Shaping a helical minibinder against acyl carrier protein

A serine stands at one end of this site on the acyl carrier protein from Thermotogales, in the motif where such proteins carry their phosphopantetheine arm. Beyond it, exposed leucine, valine and methionine side chains form a hydrophobic strip bordered by acidic residues. A 69-residue minibinder faced this surface with two helices. All structures and binding outcomes here were computed, and none was measured.

Target sequence: MERAELFRQVSKILAEKLNIPIEDIDESSNIIDDLGADSLDVVDLVMILEDEYGIRIEDDELENISTVEDVINIIESKLKVQGD

Starting binder sequence: SPELEAAERAYIELLLAFRRLRRAMRAVLKNNPDLSEEEREEIRRDFQEARAEFKAGLEAFREILKALQ

Predicted complex (target, then binder):
């Protein structure tokens, strides 16, 4: 799956969950500080993405999530390992 | 400082406890297809109450972290 497609899918989930315009979301956006999420929203997002992509995001990876880019990088890493 | 590090660890432990609870709720709903709609709503309501308690605790710890800075 291409990175641009991952960004679109993650942005759609964030926009719906946080009730914000999708055009306000960039890869550099901090999920809490810039988009108005709380830390529980990040947990919710991670579990939605685990189900969507059939992946498992470990606790130490969750702890290190700050930006939309962080989320996309984790998904890419997990899908790359699965596809090999 | 040791106090700041301890407060940060406690915050993360609460966050991870919430993740475990959320996974447990999902497993109960998924693995018990015979539950009535009323029973499912009660489980969801109980989870929402627990979520609110976790949020309050995390906010309290965030205030402690700010005071230690």
């Amino acid at each position: 799956m291409e990175r641009a497609e991952l960004f679109r899918q993650v942005s759609k989930i964030l926009a719906e969950k946080l009730n914000i315009p999708i055009e306000d979301i960039d890869e550099s956006s901090n999920i809490i500080d810039d988009l108005g999420a709380d830390s529980l929203d990040v947990v919710d997002l991670v579990m939605i993405l685990e189900d969507e992509y059939g992946i498992r995001i470990e606790d130490d990876e969750l702890e290190n999530i700050s930006t939309v880019e962080d989320v996309i990088n984790i998904i890419e890493s997990k899908l790359k390992v699965q596809g090999d | 400082s040791p106090e700041l590090e301890a407060a940060e660890r406690a915050y993360i432990e609460l966050l991870l406890a919430f993740r475990r609870l959320r996974r447990a709720m999902r497993a109960v709903l998924k693995n018990n297809p015979d539950l009535s709609e009323e029973e499912r709503e009660e489980i969801r309501r109980d989870f929402q109450e627990a979520r609110a308690e976790f949020k309050a605790g995390l906010e309290a710890f965030r205030e402690i972290l700010k005071a230690l800075q």

Each mutant was compared with the parent, meaning the best design up to that point.

Leu16Lys, in the binder's first helix, was predicted to impair binding. The leucine had rested against the target's Asp59. Lysine might seem a natural partner for aspartate, but the mutant could not be placed reliably on the target, suggesting that leucine's packing mattered more than an added charge. Leu16 stayed.

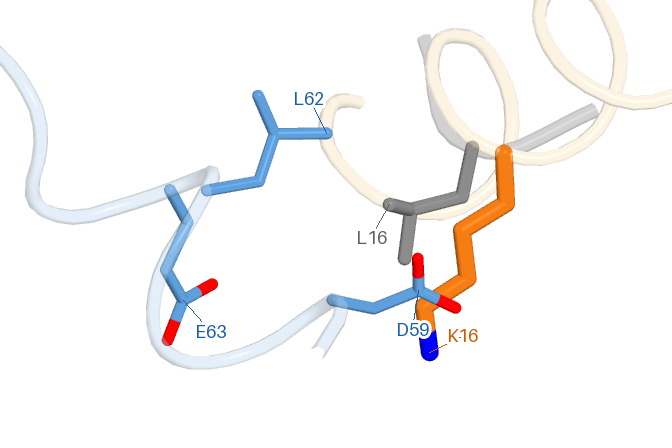
Leu16Lys near target Asp59, Leu62 and Glu63, with the old side chain gray, the new one orange and target residues blue. Only one of the repeated predictions is pictured each time, with dashes for its possible hydrogen bonds; some don't hold up in repeat predictions, and the text doesn't count them.

Combining Arg23Ala, Arg51Val and Leu58Tyr gave a large predicted loss. In the first helix, Arg23 had touched target Met47 and formed a salt bridge with Glu50. In the second, Arg51 had paired with target Asp41 and Asp44, and both it and Leu58 had touched Leu40. Removing arginines from an acidic interface was plausibly costly, but with no dependable model of the complex and no edit isolated, the blame could not be divided. The parent was kept.

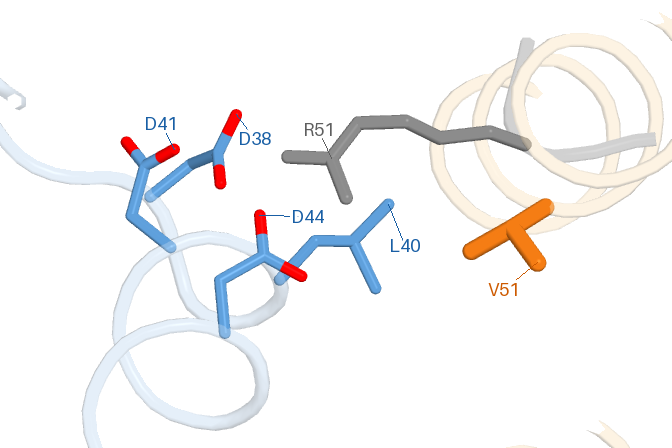
Arg51Val, with the mutant laid onto the parent's pose, near target Asp38, Leu40, Asp41 and Asp44.

With Phe18Tyr in the first helix, predicted binding was stronger. The ring still lay against target Leu40 and Val43, while the new hydroxyl formed a hydrogen bond to Asp44. Tyrosine appeared to suit this boundary, where hydrophobic surface meets a carboxylate. This mutant became the parent.

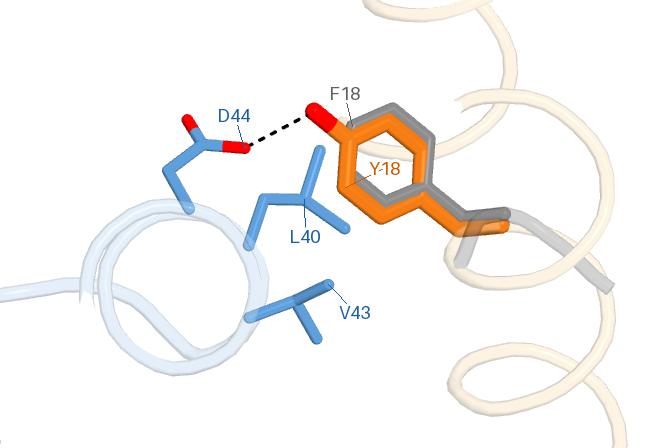
Phe18Tyr beside target Leu40, Val43 and Asp44.

Leu16Pro, Arg19Ala and Glu59Asp together were expected to reduce affinity sharply. Binder Arg19 had touched target Val43 and Leu62, formed salt bridges with Glu50 and Asp59, and hydrogen-bonded to the Ile57 backbone. Leu16 had also touched target Asp59, whereas the binder's Glu59, in the second helix, had no consistent partner. The mutant had no trustworthy bound arrangement, leaving lost contacts and helix distortion both possible. None of the edits was kept.

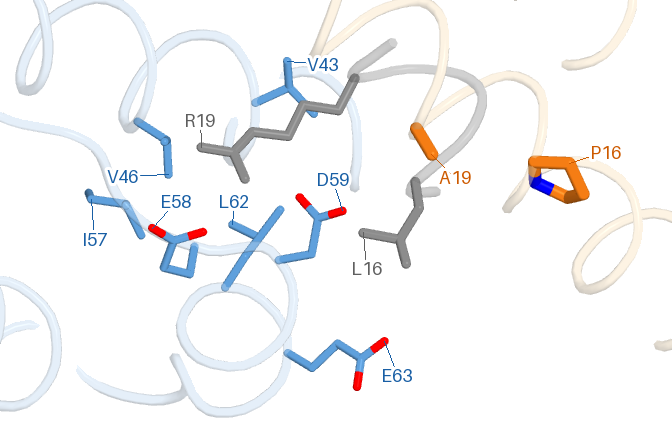
Arg19Ala and Leu16Pro near target Val43, Ile57, Asp59 and Leu62.

Leu16Pro alone made predicted binding much weaker, so this edit was enough to cause a large loss. No reliable complex emerged to show what replaced leucine's contact with target Asp59. Proline lacks the backbone hydrogen needed for helical hydrogen bonding and probably disturbed the first helix. The parent stood.

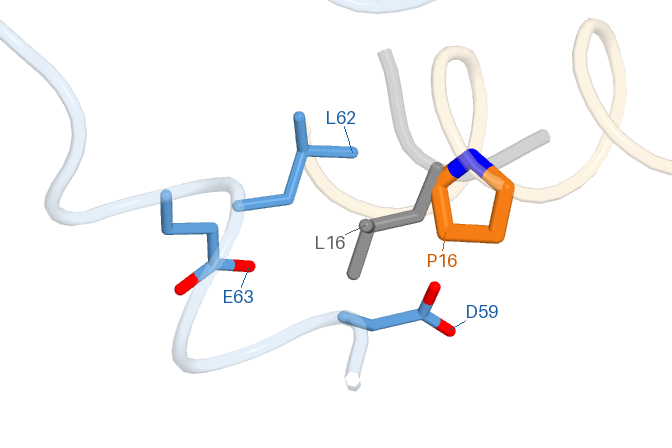
Leu16Pro opposite target Asp59, Leu62 and Glu63.

A mutant carrying Ile12Lys, Leu16Tyr and Arg51Leu was predicted to impair binding severely. Ile12 and Leu16 had met target Glu63 and Asp59, respectively, and leucine could not reproduce Arg51's salt bridges to Asp41 and Asp44. Lost charge or extra bulk might have contributed, but the mutant's placement was too uncertain to tell. It was set aside.

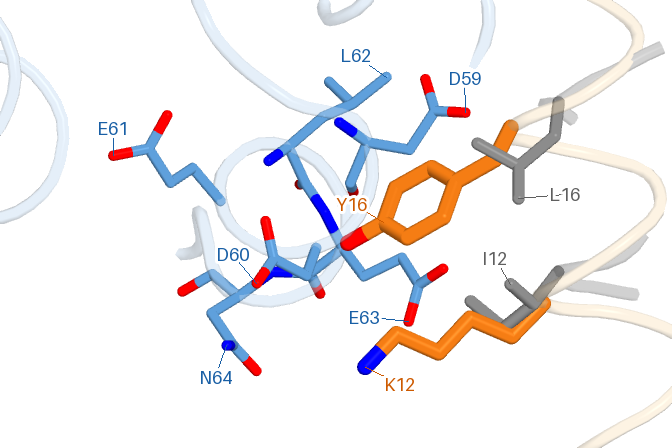
Leu16Tyr and Ile12Lys, laid onto the parent's pose, near target Asp59, Leu62 and Glu63.

Arg22Tyr, in the first helix, brought a large predicted gain. Tyrosine preserved the packing against target Asp44 and Met47 but gave up the salt bridge to Asp44. Its binder neighbours adjusted too: Arg19 reached Met47, Arg26 gained a hydrogen bond to the Met47 backbone and a salt bridge with Glu50, and Arg23 lost its own bridge to Glu50. Aromatic rings pack well against methionine, which, along with these rearrangements, may have outweighed the lost charge. The edit was carried forward.

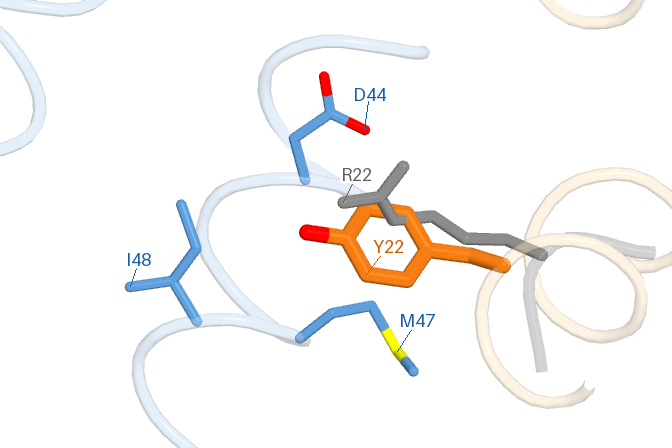
Arg22Tyr with target Asp44, Met47 and Ile48.

The reversal Tyr18Phe was expected to reduce affinity greatly. Phenylalanine still covered target Leu40 and Val43 but neither touched nor hydrogen-bonded to Asp44. Elsewhere, binder Arg19 left Met47 and Arg23 regained its bridge to Glu50. Exchanges in both directions now pointed to the value of the hydroxyl, probably through its bond to Asp44. Tyr18 was retained.

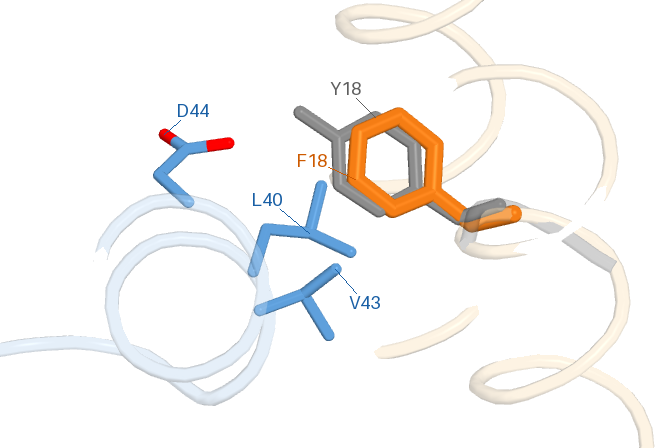
Tyr18Phe beside target Leu40, Val43 and Asp44.

Arg19Ala, Arg26Leu and Phe61Leu were jointly predicted to improve binding. Ala19 kept only the contact with target Met47 from the arginine's broad network. Leu26, farther along the first helix, still leaned on Asp51 but lost the salt bridges and backbone hydrogen bond. Position 61, in the second helix, had no lasting target contact before or after.

Meanwhile, binder Arg23 recovered its salt bridge to target Glu50, settled against Arg56 and hydrogen-bonded to the Ile57 backbone. It seemed to take over part of Arg19's role, perhaps because fewer arginines competed for the same partners. No single edit could be credited, and all three entered the new parent.

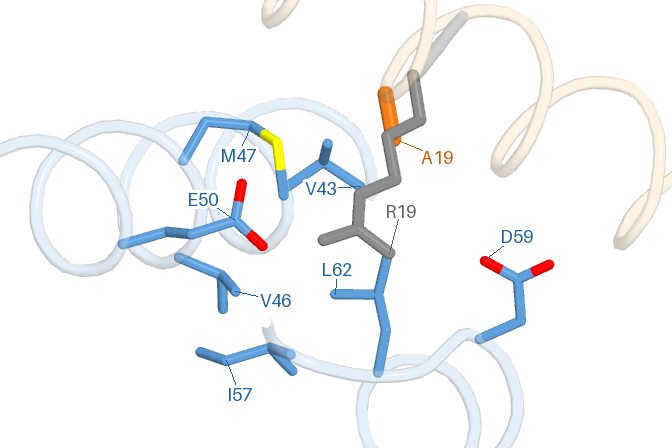
Arg19Ala among target Val43, Met47, Glu50, Ile57, Asp59 and Leu62.

Predicted binding was far weaker with Arg23Gln. Glutamine still touched target Met47, but offered Glu50 a hydrogen bond in place of a salt bridge and lost the contacts with Arg56 and Ile57. A new bridge between binder Arg20 and target Asp59 evidently did not compensate. Arginine's reach and charge seemed valuable even beside the positively charged Arg56, and Arg23 stayed.

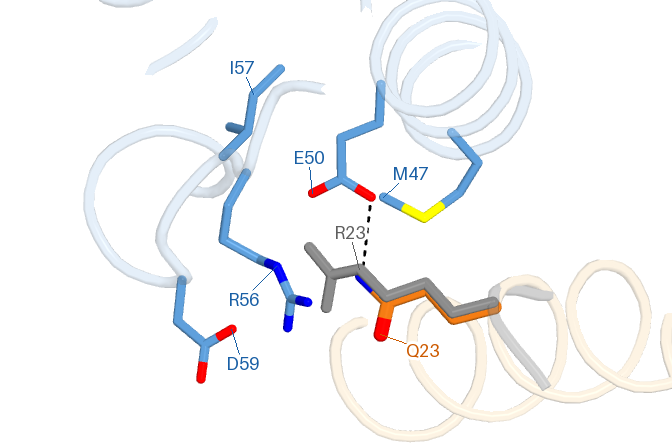
Arg23Gln with target Met47, Glu50, Arg56, Ile57 and Asp59.

Arg62Thr, in the second helix, left predicted binding essentially unchanged. Neither side chain engaged the target consistently, suggesting that a positive charge without a partner added little, even against an acidic protein. The edit was not adopted.

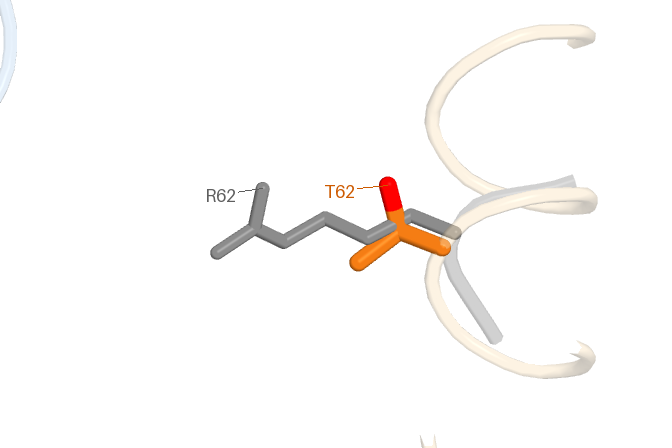
Arg62Thr, with no target residue close enough to be drawn.

The combination of Leu15Asn, Ala19Ile and Lys55Asp produced a large predicted loss. Leu15 had touched target Ser39 and Ala19 had touched Met47, while Lys55, in the second helix, had paired with Asp38 and lain against Leu40. Aspartate could have repelled Asp38, asparagine could have weakened the helix, and isoleucine could have crowded the interface. Without a convincing bound model these remained possibilities, and the parent was kept.

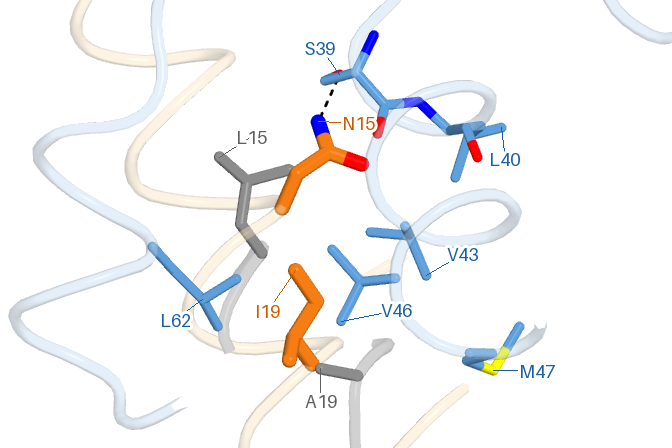
Ala19Ile and Leu15Asn near target Ser39, Leu40, Val43 and Met47.

Leu15Val made little difference to predicted binding. Where leucine had packed against target Ser39, the shorter valine only grazed Ser39 and Val43. Close packing here apparently contributed little. The parent kept its leucine.

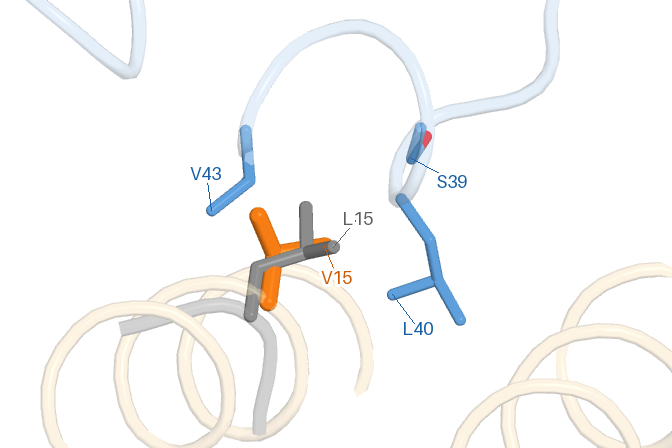
Leu15Val beside target Ser39, Leu40 and Val43.

With Ile12Lys alone, expected affinity stayed about level. Isoleucine had rested on target Glu63, whereas lysine merely brushed it and formed no salt bridge. This hinted that the earlier loss involving Ile12Lys owed more to Leu16Tyr or Arg51Leu, although the parent had since changed. Ile12 remained.

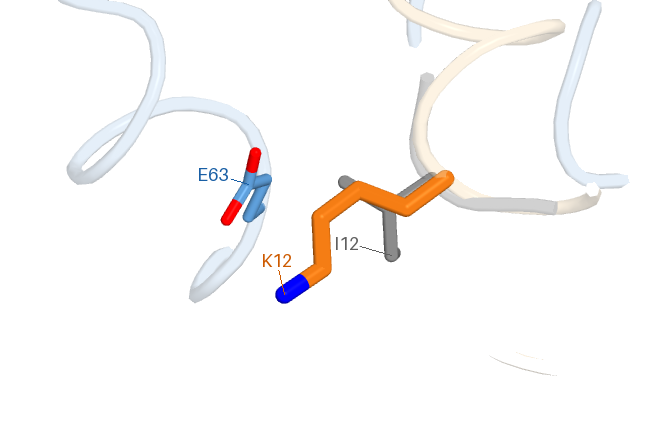
Ile12Lys next to target Glu63.

Tyr11Phe, in the first helix, was predicted to be roughly neutral. The ring stayed against target Ser39 while the hydrogen bond to it disappeared. Unlike Tyr18's bond to a carboxylate, this bond to an uncharged serine may have been worth little more than one to water. The edit was not carried forward.

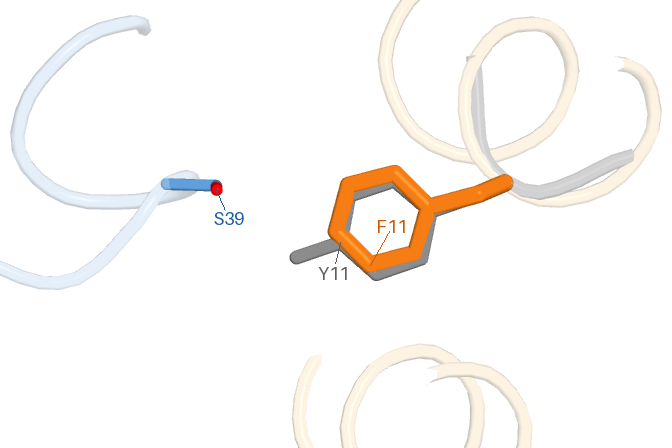
Tyr11Phe next to target Ser39.

Asp34Glu gave neither a clear predicted gain nor a loss. This residue lay in the loop between the binder's helices, kept its charge and made no persistent target contact in either form. The parent was unchanged.

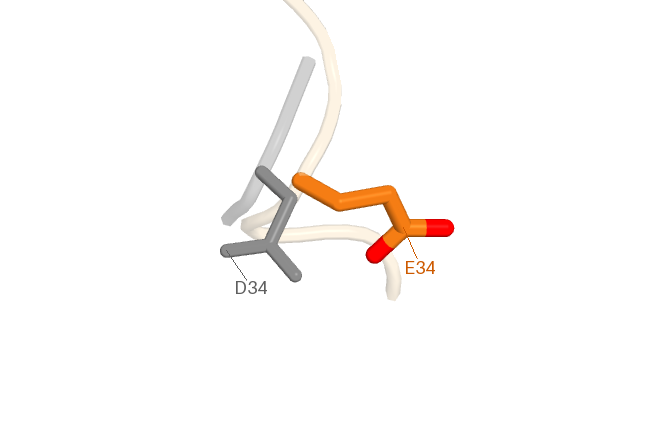
Asp34Glu, with no target residue near enough to be shown.

Arg23Leu was predicted to impair binding greatly. Leucine maintained contact with target Met47 but lost Glu50, Arg56 and the Ile57 backbone. Both a polar and a hydrophobic replacement had now fallen short while still touching Met47, implying that arginine's long, charged side chain was what mattered. Arg23 was kept.

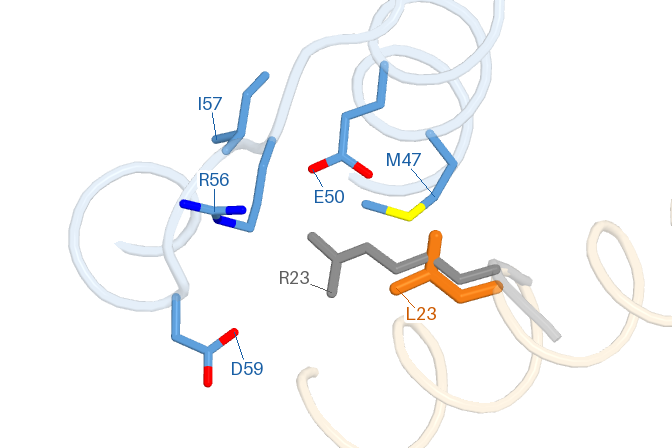
Arg23Leu with target Met47, Glu50, Arg56, Ile57 and Asp59.

The best design overall carried Phe18Tyr, Arg19Ala, Arg22Tyr, Arg26Leu and Phe61Leu. Its predicted binding was far stronger than that of the start, and its interface was modelled with confidence.

Final binder sequence: SPELEAAERAYIELLLAYARLYRAMLAVLKNNPDLSEEEREEIRRDFQEARAEFKAGLEALREILKALQ

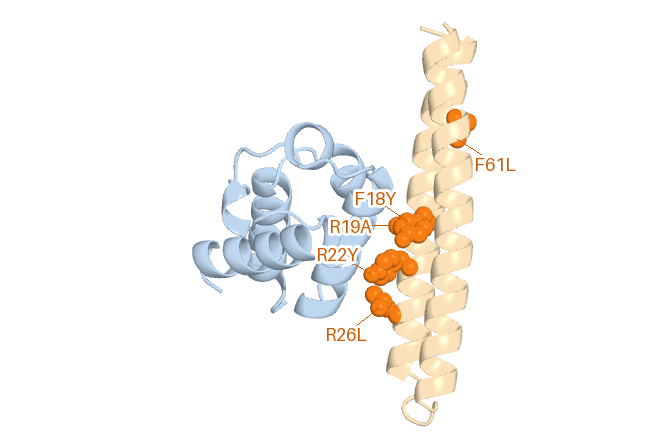
The whole final complex, with the target pale blue, the binder pale orange and side chains that differ from the start as orange spheres.

Against this target, the predictions favored covering the hydrophobic strip of Leu40, Val43 and Met47 while meeting selected acids along its edges. In the binder's first helix, that meant tyrosine at 18 to pack and hydrogen-bond to target Asp44, tyrosine at 22 against Met47, and arginine at 23 to reach Glu50 and the Ile57 backbone. Alanine at 19 and leucines at 26 and 61 were favored only as a group. Binder Arg51, Phe54, Lys55 and Leu58 surrounded target Leu40, and salt bridges ran from Arg51 to Asp41 and Asp44, from Lys55 to Asp38 and from Lys30 to Asp51, though none of these binder residues was tested alone.

Binder positions 11, 12, 15, 34 and 62 tolerated the single edits tried. The predictions argued against proline or lysine in place of Leu16, removing the Tyr18 hydroxyl and replacing Arg23, and less directly against losing the positive charges at 51 and 55. They favored a few well-placed basic side chains over simply making the binder more positive.